This handout concerns a flavodoxin domain-containing protein from Hyphomicrobium, and the sequence shown may be one domain of it. Proteins of the flavodoxin family typically bind a flavin cofactor.

The target's sequence is: MNILLLYSSTEGQTKKVADRVASIVRAAGHEILVHHMSSDQAPPPIGSFDAVICAASVHQGYHQESATDFVSAQAAELGRKPTAFISVSLSAAMDDGREEAQHYVDRFVEATHWSPTMTLLLGGAVRLSGYDYFERQVMKHIIMQRGVAHDLNVDYECTDWTALETFVRDFLDAAPTEGKRQSEGLSRPHLSP

The site is built mostly from target helices, which supply L90, S91, E99, E100, Y104 and the run from F134 to R146. Loops add H59, Q60, G61, M94, D96, G130, Y131 and D132, and a strand adds V58. It therefore offers a greasy patch around F134, V138 and I142, with acidic residues (E99, E100, D132, E135) around it and a polar corner at H59 and Q60.

The binder is a 63-residue minibinder that meets this site with two helices and the loop between them. The starting design is: MTRRERLEAEKKELNELILQLHEAILDVRDRTGSRQAPETLAAKQRVLDAMARFDEVVAEIAQ

A model of the two together, with the target as the first chain:
Amino acid sequence: MNILLLYSSTEGQTKKVADRVASIVRAAGHEILVHHMSSDQAPPPIGSFDAVICAASVHQGYHQESATDFVSAQAAELGRKPTAFISVSLSAAMDDGREEAQHYVDRFVEATHWSPTMTLLLGGAVRLSGYDYFERQVMKHIIMQRGVAHDLNVDYECTDWTALETFVRDFLDAAPTEGKRQSEGLSRPHLSP
Amino acid sequence: MTRRERLEAEKKELNELILQLHEAILDVRDRTGSRQAPETLAAKQRVLDAMARFDEVVAEIAQ
């Protein structure tokens, strides 16, 4: 398949997520084009891709504005393709944060009028080493009171990379392909082991 | 809605507020280069008040 990967991040974890997705997709034998949603470059034509993966981070209860703007403008074309949404948030890393993380996604869907085929709630990153005492105490309260799934002793990624790989693989396996036998020259089975 | 359910809902709302205020305080620090910007003083006080109310709610649930 020919996959479009859209991502929006000011910097940091969502870029790392996008890079890992691209690596997984290529290792599975697919082509992938990566596009930053706030780029000044014209967006690639969505119609030329078999499927689309979108990754965006949540900040102060909302996904990045560039993601909302881009997806809103492209919602009709996106709705005609198999699509995956990877929502990156601190709430997604917390045992009791799933409802909150889902609420952010529901708000994004409502604002953009785009309903992805599959959605992943994925944990972001926590940078405790850059905090002063007040900032660290507040973050420790948030983390400890919400039942964090892994050890956050120092600057830790809360991202479940195994869950990301499983999600991407499941999406690639579920996405329809143009290789159906009903069209000329389209059905070329993969003969590698 | 029961007393227990109301308190659990308030606890969750306080945690969401604390996270959002925390992110807002960090945004000001990043924008201004200062942890001492006057516009963060009210947000920091709201964080402390929310954490204190959280402790009260936890104590009431334990009753």
């Amino acid at each position: 398949m020919n996959i479009l990967l859209l991502y929006s991040s000011t910097e940091g974890q969502t870029k790392k997520v996008a890079d890992r997705v691209a690596s997984i997709v290529r290792a599975a034998g697919h082509e992938i084009l990566v596009h930053h949603m706030s780029s000044d470059q014209a967006p690639p034509p969505i119609g030329s891709f078999d499927a689309v993966i979108c990754a965006a981070s949540v900040h102060q209860g909302y996904h990045q504005e560039s993601a909302t703007d881009f997806v809103s403008a492209q919602a009709a074309e996106l709705g005609r393709k198999p699509t995956a949404f990877i929502s990156v948030s601190l709430s997604a890393a917390m045992d009791d944060g799933r409802e909150e993380a889902q609420h952010y996604v529901d708000r994004f869907v409502e604002a953009t009028h785009w309903s992805p085929t599959m959605t992943l709630l994925l944990g972001g990153a926590v940078r405790l080493s850059g905090y002063d005492y007040f900032e660290r105490q507040v973050m420790k309260h948030i983390i400890m009171q919400r039942g964090v799934a892994h050890d956050l002793n120092v600057d830790y990624e809360c991202t479940d990379w195994t869950a990301l790989e499983t999600f991407v693989r499941d999406f690639l396996d579920a996405a329809p392909t143009e290789g159906k036998r009903q069209s000329e020259g389209l059905s070329r089975p993969h003969l590698s082991p | 809605m029961t007393r227990r359910e109301r308190l659990e809902a308030e606890k969750k709302e306080l945690n969401e507020l604390i996270l959002q205020l925390h992110e807002a305080i960090l945004d000001v620090r990043d924008r201004t280069g200062s942890r001492q910007a006057p516009e963060t003083l009210a947000a920091k006080q709201r964080v402390l008040d929310a954490m204190a109310r959280f402790d009260e709610v936890v104590a009431e649930i334990a009753q």

No laboratory measurements lie behind what follows: the structures and the binding outcomes are all computed predictions. Each variant is made from the best design so far and replaces it only if predicted to bind better. Try to answer each question before reading on.

Could you kindly advise me whether I18→V together with R35→F weakens or strengthens the grip of this binder on the target? Weakens it, by a large predicted margin, so the starting design stays the best so far. In that design I18, on helix 1, packs against the target's H141 and I142. R35, in the loop, forms salt bridges with D132 and E135 and hydrogen-bonds to the backbone of G130. The variant gets no reliable modelled pose, so its new contacts are unknown. Phenylalanine cannot form those salt bridges, which probably hurts, but the two substitutions were not separated.

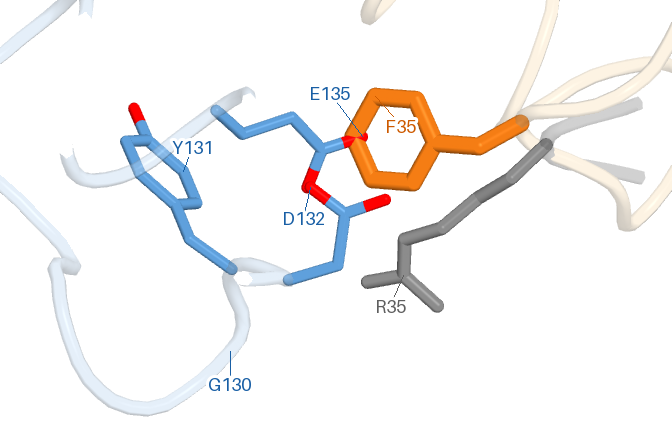
R35→F, with the old side chain in gray, the new one in orange and target residues G130, Y131, D132 and E135 in blue; the variant is laid onto the earlier design's pose. These views use one predicted model apiece and draw its polar contacts as dashes; the description keeps to bonds found in a majority of the models.

Is K44→F an upgrade? No, a large downgrade, according to the prediction, and the best design so far is unchanged. K44 sits on helix 2 and rests against the target's F134. An aromatic ring might seem a natural partner for F134, yet the model finds no trustworthy placement for this variant. Perhaps a bulky, uncharged ring suits this spot less well than lysine's slim, charged chain.

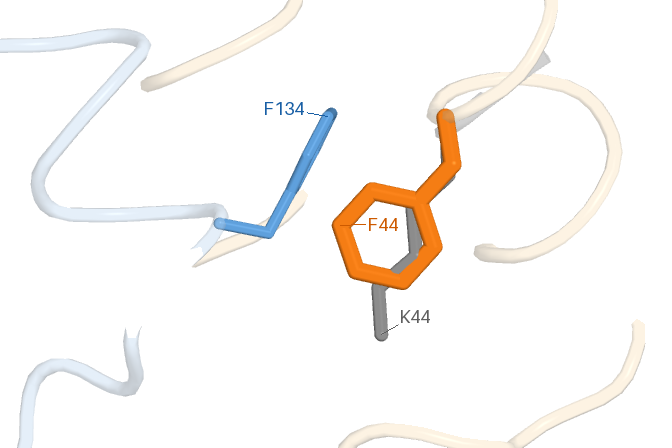
K44→F beside target residue F134.

What would you expect if E23→Q were applied to the binder and then tested against the target? Expect roughly unchanged binding, so the best design so far is kept. E23, on helix 1, packs on the target's H59 and Q60 and hydrogen-bonds to the backbone of Q60. Q23 is modelled making the same contacts. Glutamine is about the same size as glutamate but uncharged, which suggests that the charge matters little here.

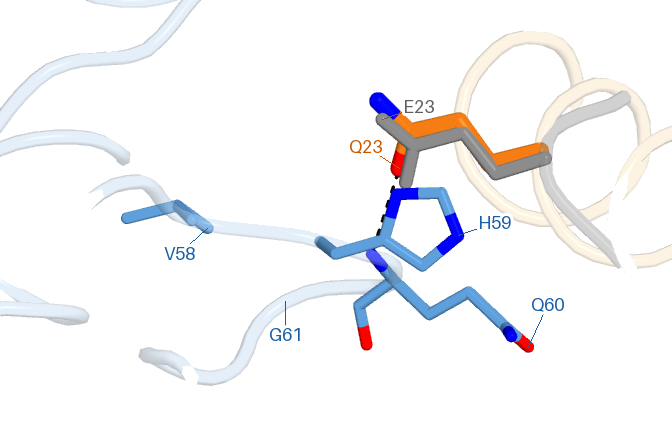
E23→Q near target residues V58, H59, Q60 and G61.

Could you kindly advise me whether H22→Y plus L26→A weakens or strengthens the grip of this binder on the target? Weakens it, the prediction says, and the variant is not carried forward. Both positions are on helix 1. H22 hydrogen-bonds to the target's Y131 and packs on Y131, E135, V138, M139 and I142, while L26 packs on Y131 and E135. The variant's pose is too uncertain to show what replaces these contacts. Alanine is much smaller than leucine, so lost packing is a plausible cause, though the tyrosine may share the blame.

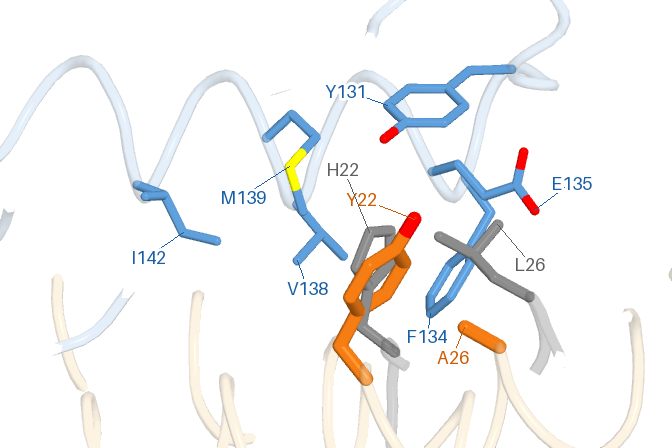
H22→Y and L26→A, with target residues Y131, F134, E135, V138, M139 and I142.

Is D27→Q an upgrade? No, a downgrade, as far as the model can tell, and the best design so far stands. D27, on helix 1, hydrogen-bonds to the target's H59 and Q60 and packs on H59. With glutamine there, the model is not confident of any pose. Glutamine is longer than aspartate as well as uncharged, and either difference could disturb this polar corner.

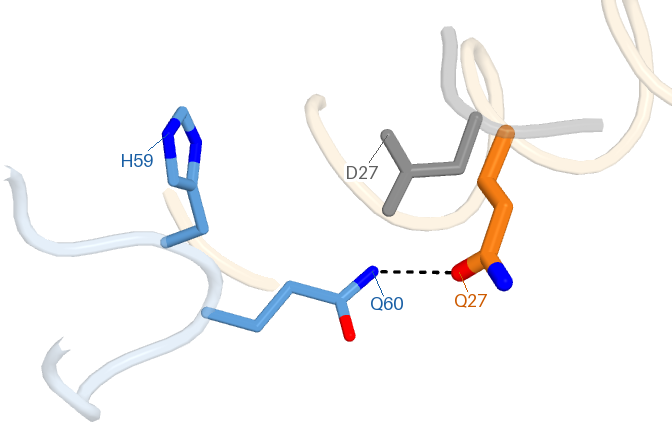
D27→Q next to target residues H59 and Q60.

What would you expect if E23→D and A24→G were applied together and then tested against the target? Expect much weaker binding, likely, so neither is kept. E23 holds H59 and the backbone of the target's Q60, and its helix 1 neighbor A24 only grazes Q60. No dependable pose emerges for the variant. Aspartate keeps the charge but is shorter, so it may not reach as well, while glycine tends to loosen a helix. The result cannot say which matters more.

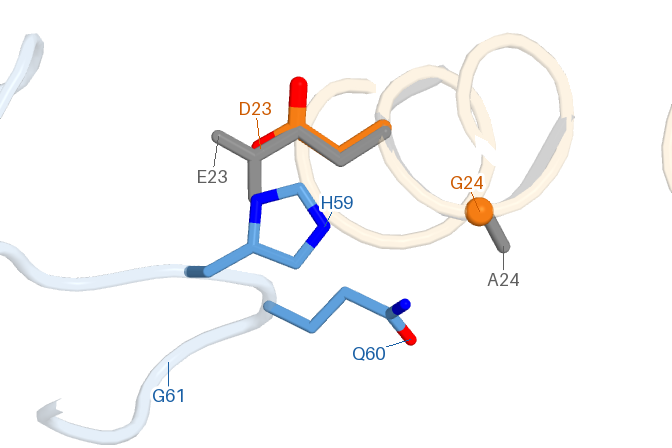
E23→D and A24→G near target residues H59, Q60 and G61, laid onto the earlier design's pose.

Could you kindly advise me whether E16→D combined with L26→E weakens or strengthens the grip of this binder on the target? Weakens it, by prediction, and the best design so far remains in place. On helix 1, E16 packs on the target's E100 despite their like charges, and L26 packs on Y131 and E135. The variant's modelled pose is unreliable. Placing a glutamate at 26, close to the target's acidic E135, probably invites repulsion, but E16→D came along with it and could contribute.

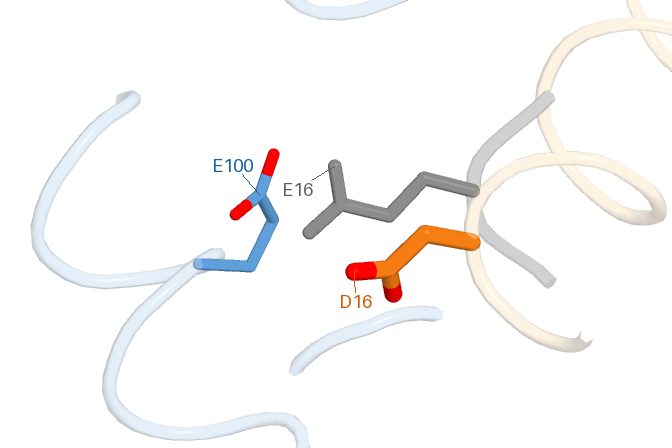
E16→D facing target residue E100.

Is K44→W an upgrade? No, a large downgrade in the prediction, and K44 is retained. This is the same helix 2 position, where lysine packs on the target's F134. Tryptophan is an even larger aromatic than phenylalanine, and again the model offers no confident placement. The same inference fits both: a bulky ring seems poorly suited to this spot.

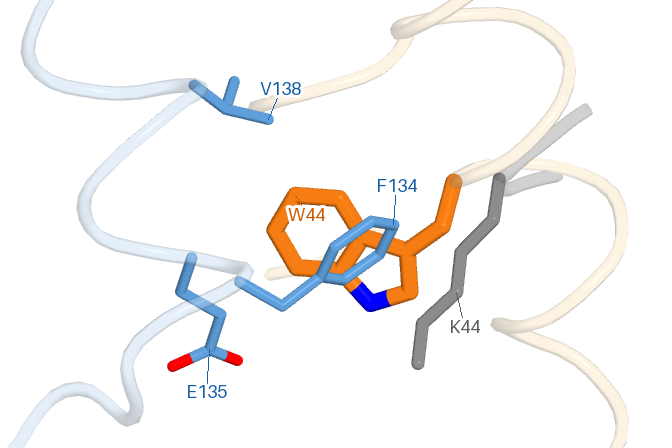
K44→W, with target residues F134, E135 and V138.

What would you expect if I25→Y and D55→R were applied to the binder and then tested against the target? Expect stronger binding, probably, and this variant becomes the best design so far. I25, on helix 1, has only a marginal contact with the target's F134. Y25 packs on F134 and E135 and hydrogen-bonds to E135. R29 now packs on E135 too, while H22 loses its contacts with Y131 and M139. Tyrosine offers both a ring and a polar group, a likely match for this pair of target residues. On helix 2, position 55 has no steady target contact before or after, yet its share in the gain remains untested.

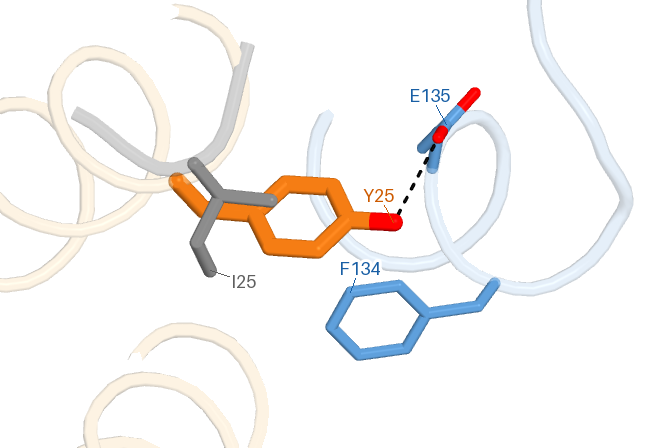
I25→Y beside target residues F134 and E135.

Could you kindly advise me whether F54→Q weakens or strengthens the grip of this binder on the target? Strengthens it, the model predicts, so Q54 is carried forward. F54, on helix 2, packs on the target's H141 and Q145. Q54 still packs on Q145 and gains a hydrogen bond to H141, so a polar side chain probably suits these polar neighbors better. Elsewhere, N15 gains a hydrogen bond to D96 and, through its backbone, one to R146; E16 gains one to Y104; and L19 loses its packing on I142.

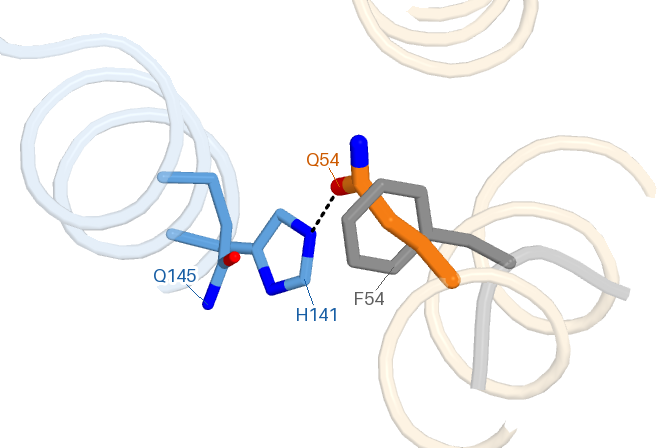
F54→Q with target residues H141 and Q145.

Is A24→M an upgrade? No, more of a sidegrade, on the predicted ranking, and the best design so far keeps its alanine. A24 makes only a fleeting contact with the target's Q60 from helix 1, and M24 does no more. Methionine is larger and greasier, but the added bulk apparently finds nothing to hold.

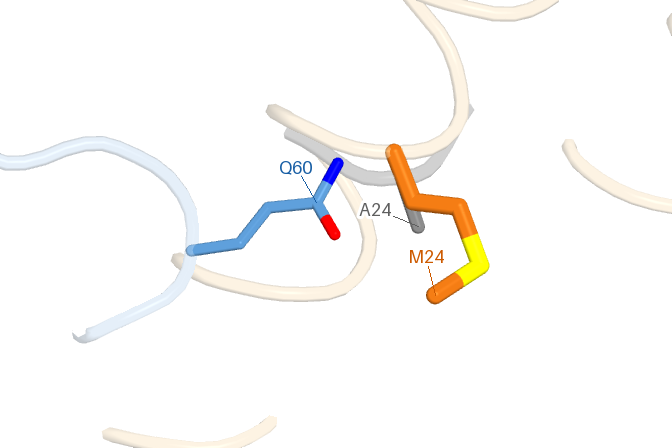
A24→M near target residue Q60.

What would you expect if E16→H were applied to the binder and then tested against the target? Expect roughly unchanged binding, with E16 retained. In the best design so far, E16 packs on the target's E100, a like-charged neighbor, and hydrogen-bonds to Y104. H16 packs on E100 and hydrogen-bonds to it, but the bond to Y104 is gone. Easing the like-charge clash may be offset by that loss.

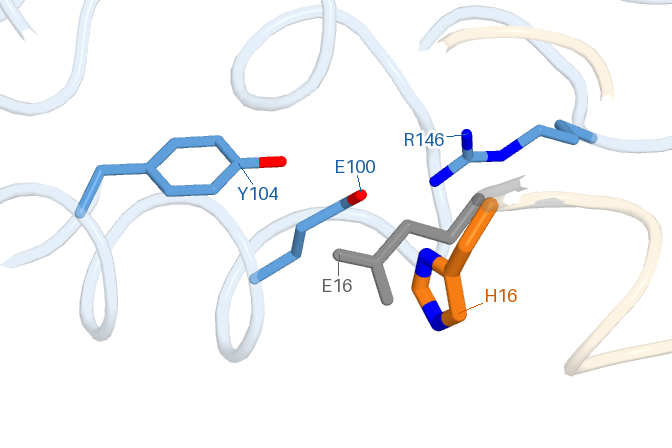
E16→H with target residues E100, Y104 and R146.

Could you kindly advise me whether L19→M weakens or strengthens the grip of this binder on the target? Strengthens it, in the prediction, and M19 joins the best design so far. L19, on helix 1, packs only on the target's L90 at this stage. M19 packs on L90, S91, I142 and R146, although N15 loses its backbone hydrogen bond to R146. Methionine's longer, flexible, greasy chain probably accounts for the wider contact.

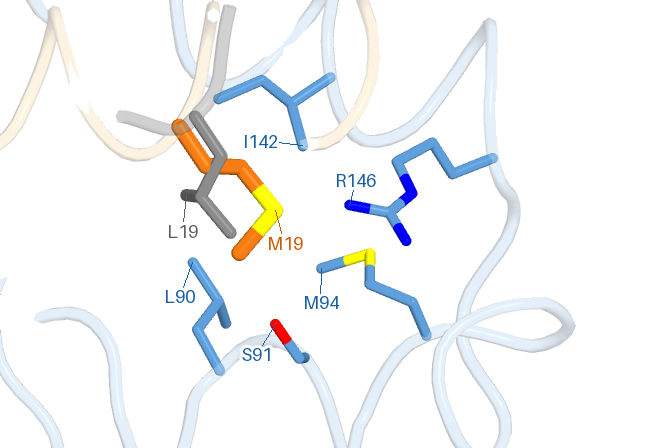
L19→M among target residues L90, S91, M94, I142 and R146.

Is Q20→I an upgrade? Yes, a predicted upgrade, and I20 is carried forward. Q20 packs on the target's Q60 from helix 1, and I20 does the same. Isoleucine is greasier than glutamine, but the listed contacts do not explain the gain.

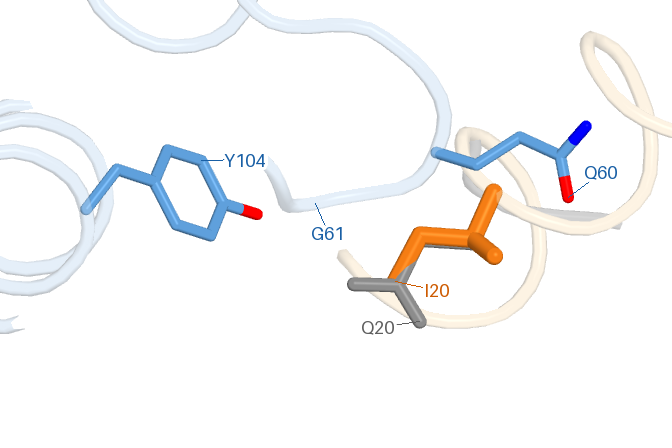
Q20→I with target residues Q60, G61 and Y104.

What would you expect if D27→N were applied to the binder and then tested against the target? Expect roughly unchanged binding, so D27 stays. D27 hydrogen-bonds to the target's H59 and Q60, whereas N27 only brushes Q60. Meanwhile E23 picks up a hydrogen bond to H59, which may make up for the loss. Asparagine is close to aspartate in size, unlike the longer glutamine that fared worse here.

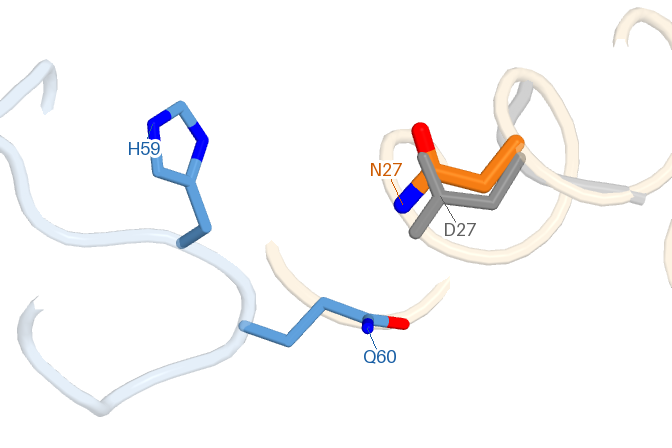
D27→N beside target residues H59 and Q60.

The best design overall is therefore the one carrying I25→Y, D55→R, F54→Q, L19→M and Q20→I, and it is predicted to bind far better than the start. Its sequence is: MTRRERLEAEKKELNELIMILHEAYLDVRDRTGSRQAPETLAAKQRVLDAMARQREVVAEIAQ

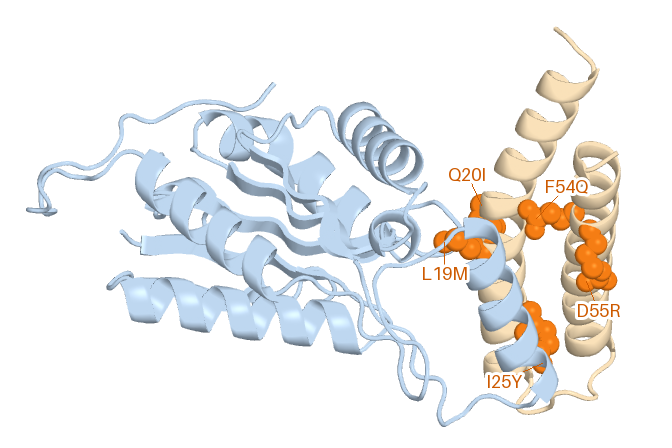
The whole final complex, with the target in pale blue, the binder in pale orange and the side chains that differ from the start as orange spheres.

What does this target want from a binder? The predictions favor a greasy, flexible side chain at 19, reaching L90 and I142, and a tyrosine at 25, where a ring can meet F134 and a polar group can meet E135, though that gain arrived together with D55→R. They favor a polar residue at 54, near H141 and Q145, and isoleucine over glutamine at 20, for reasons the contacts leave open.

At 44, keep lysine against F134 and avoid large aromatics. At 23, a side chain of glutamate's length serves with or without charge; the shorter aspartate was tried only alongside A24→G, so its own effect is unsettled. At 27, a short polar residue looks safer than a longer one. Positions 16 and 24 tolerate the single changes tried.

Keeping R35 near D132 and E135, and leucine at 26 near Y131 and E135, is the cautious choice, since every variant that altered them was predicted to be weaker, but always with a second substitution present.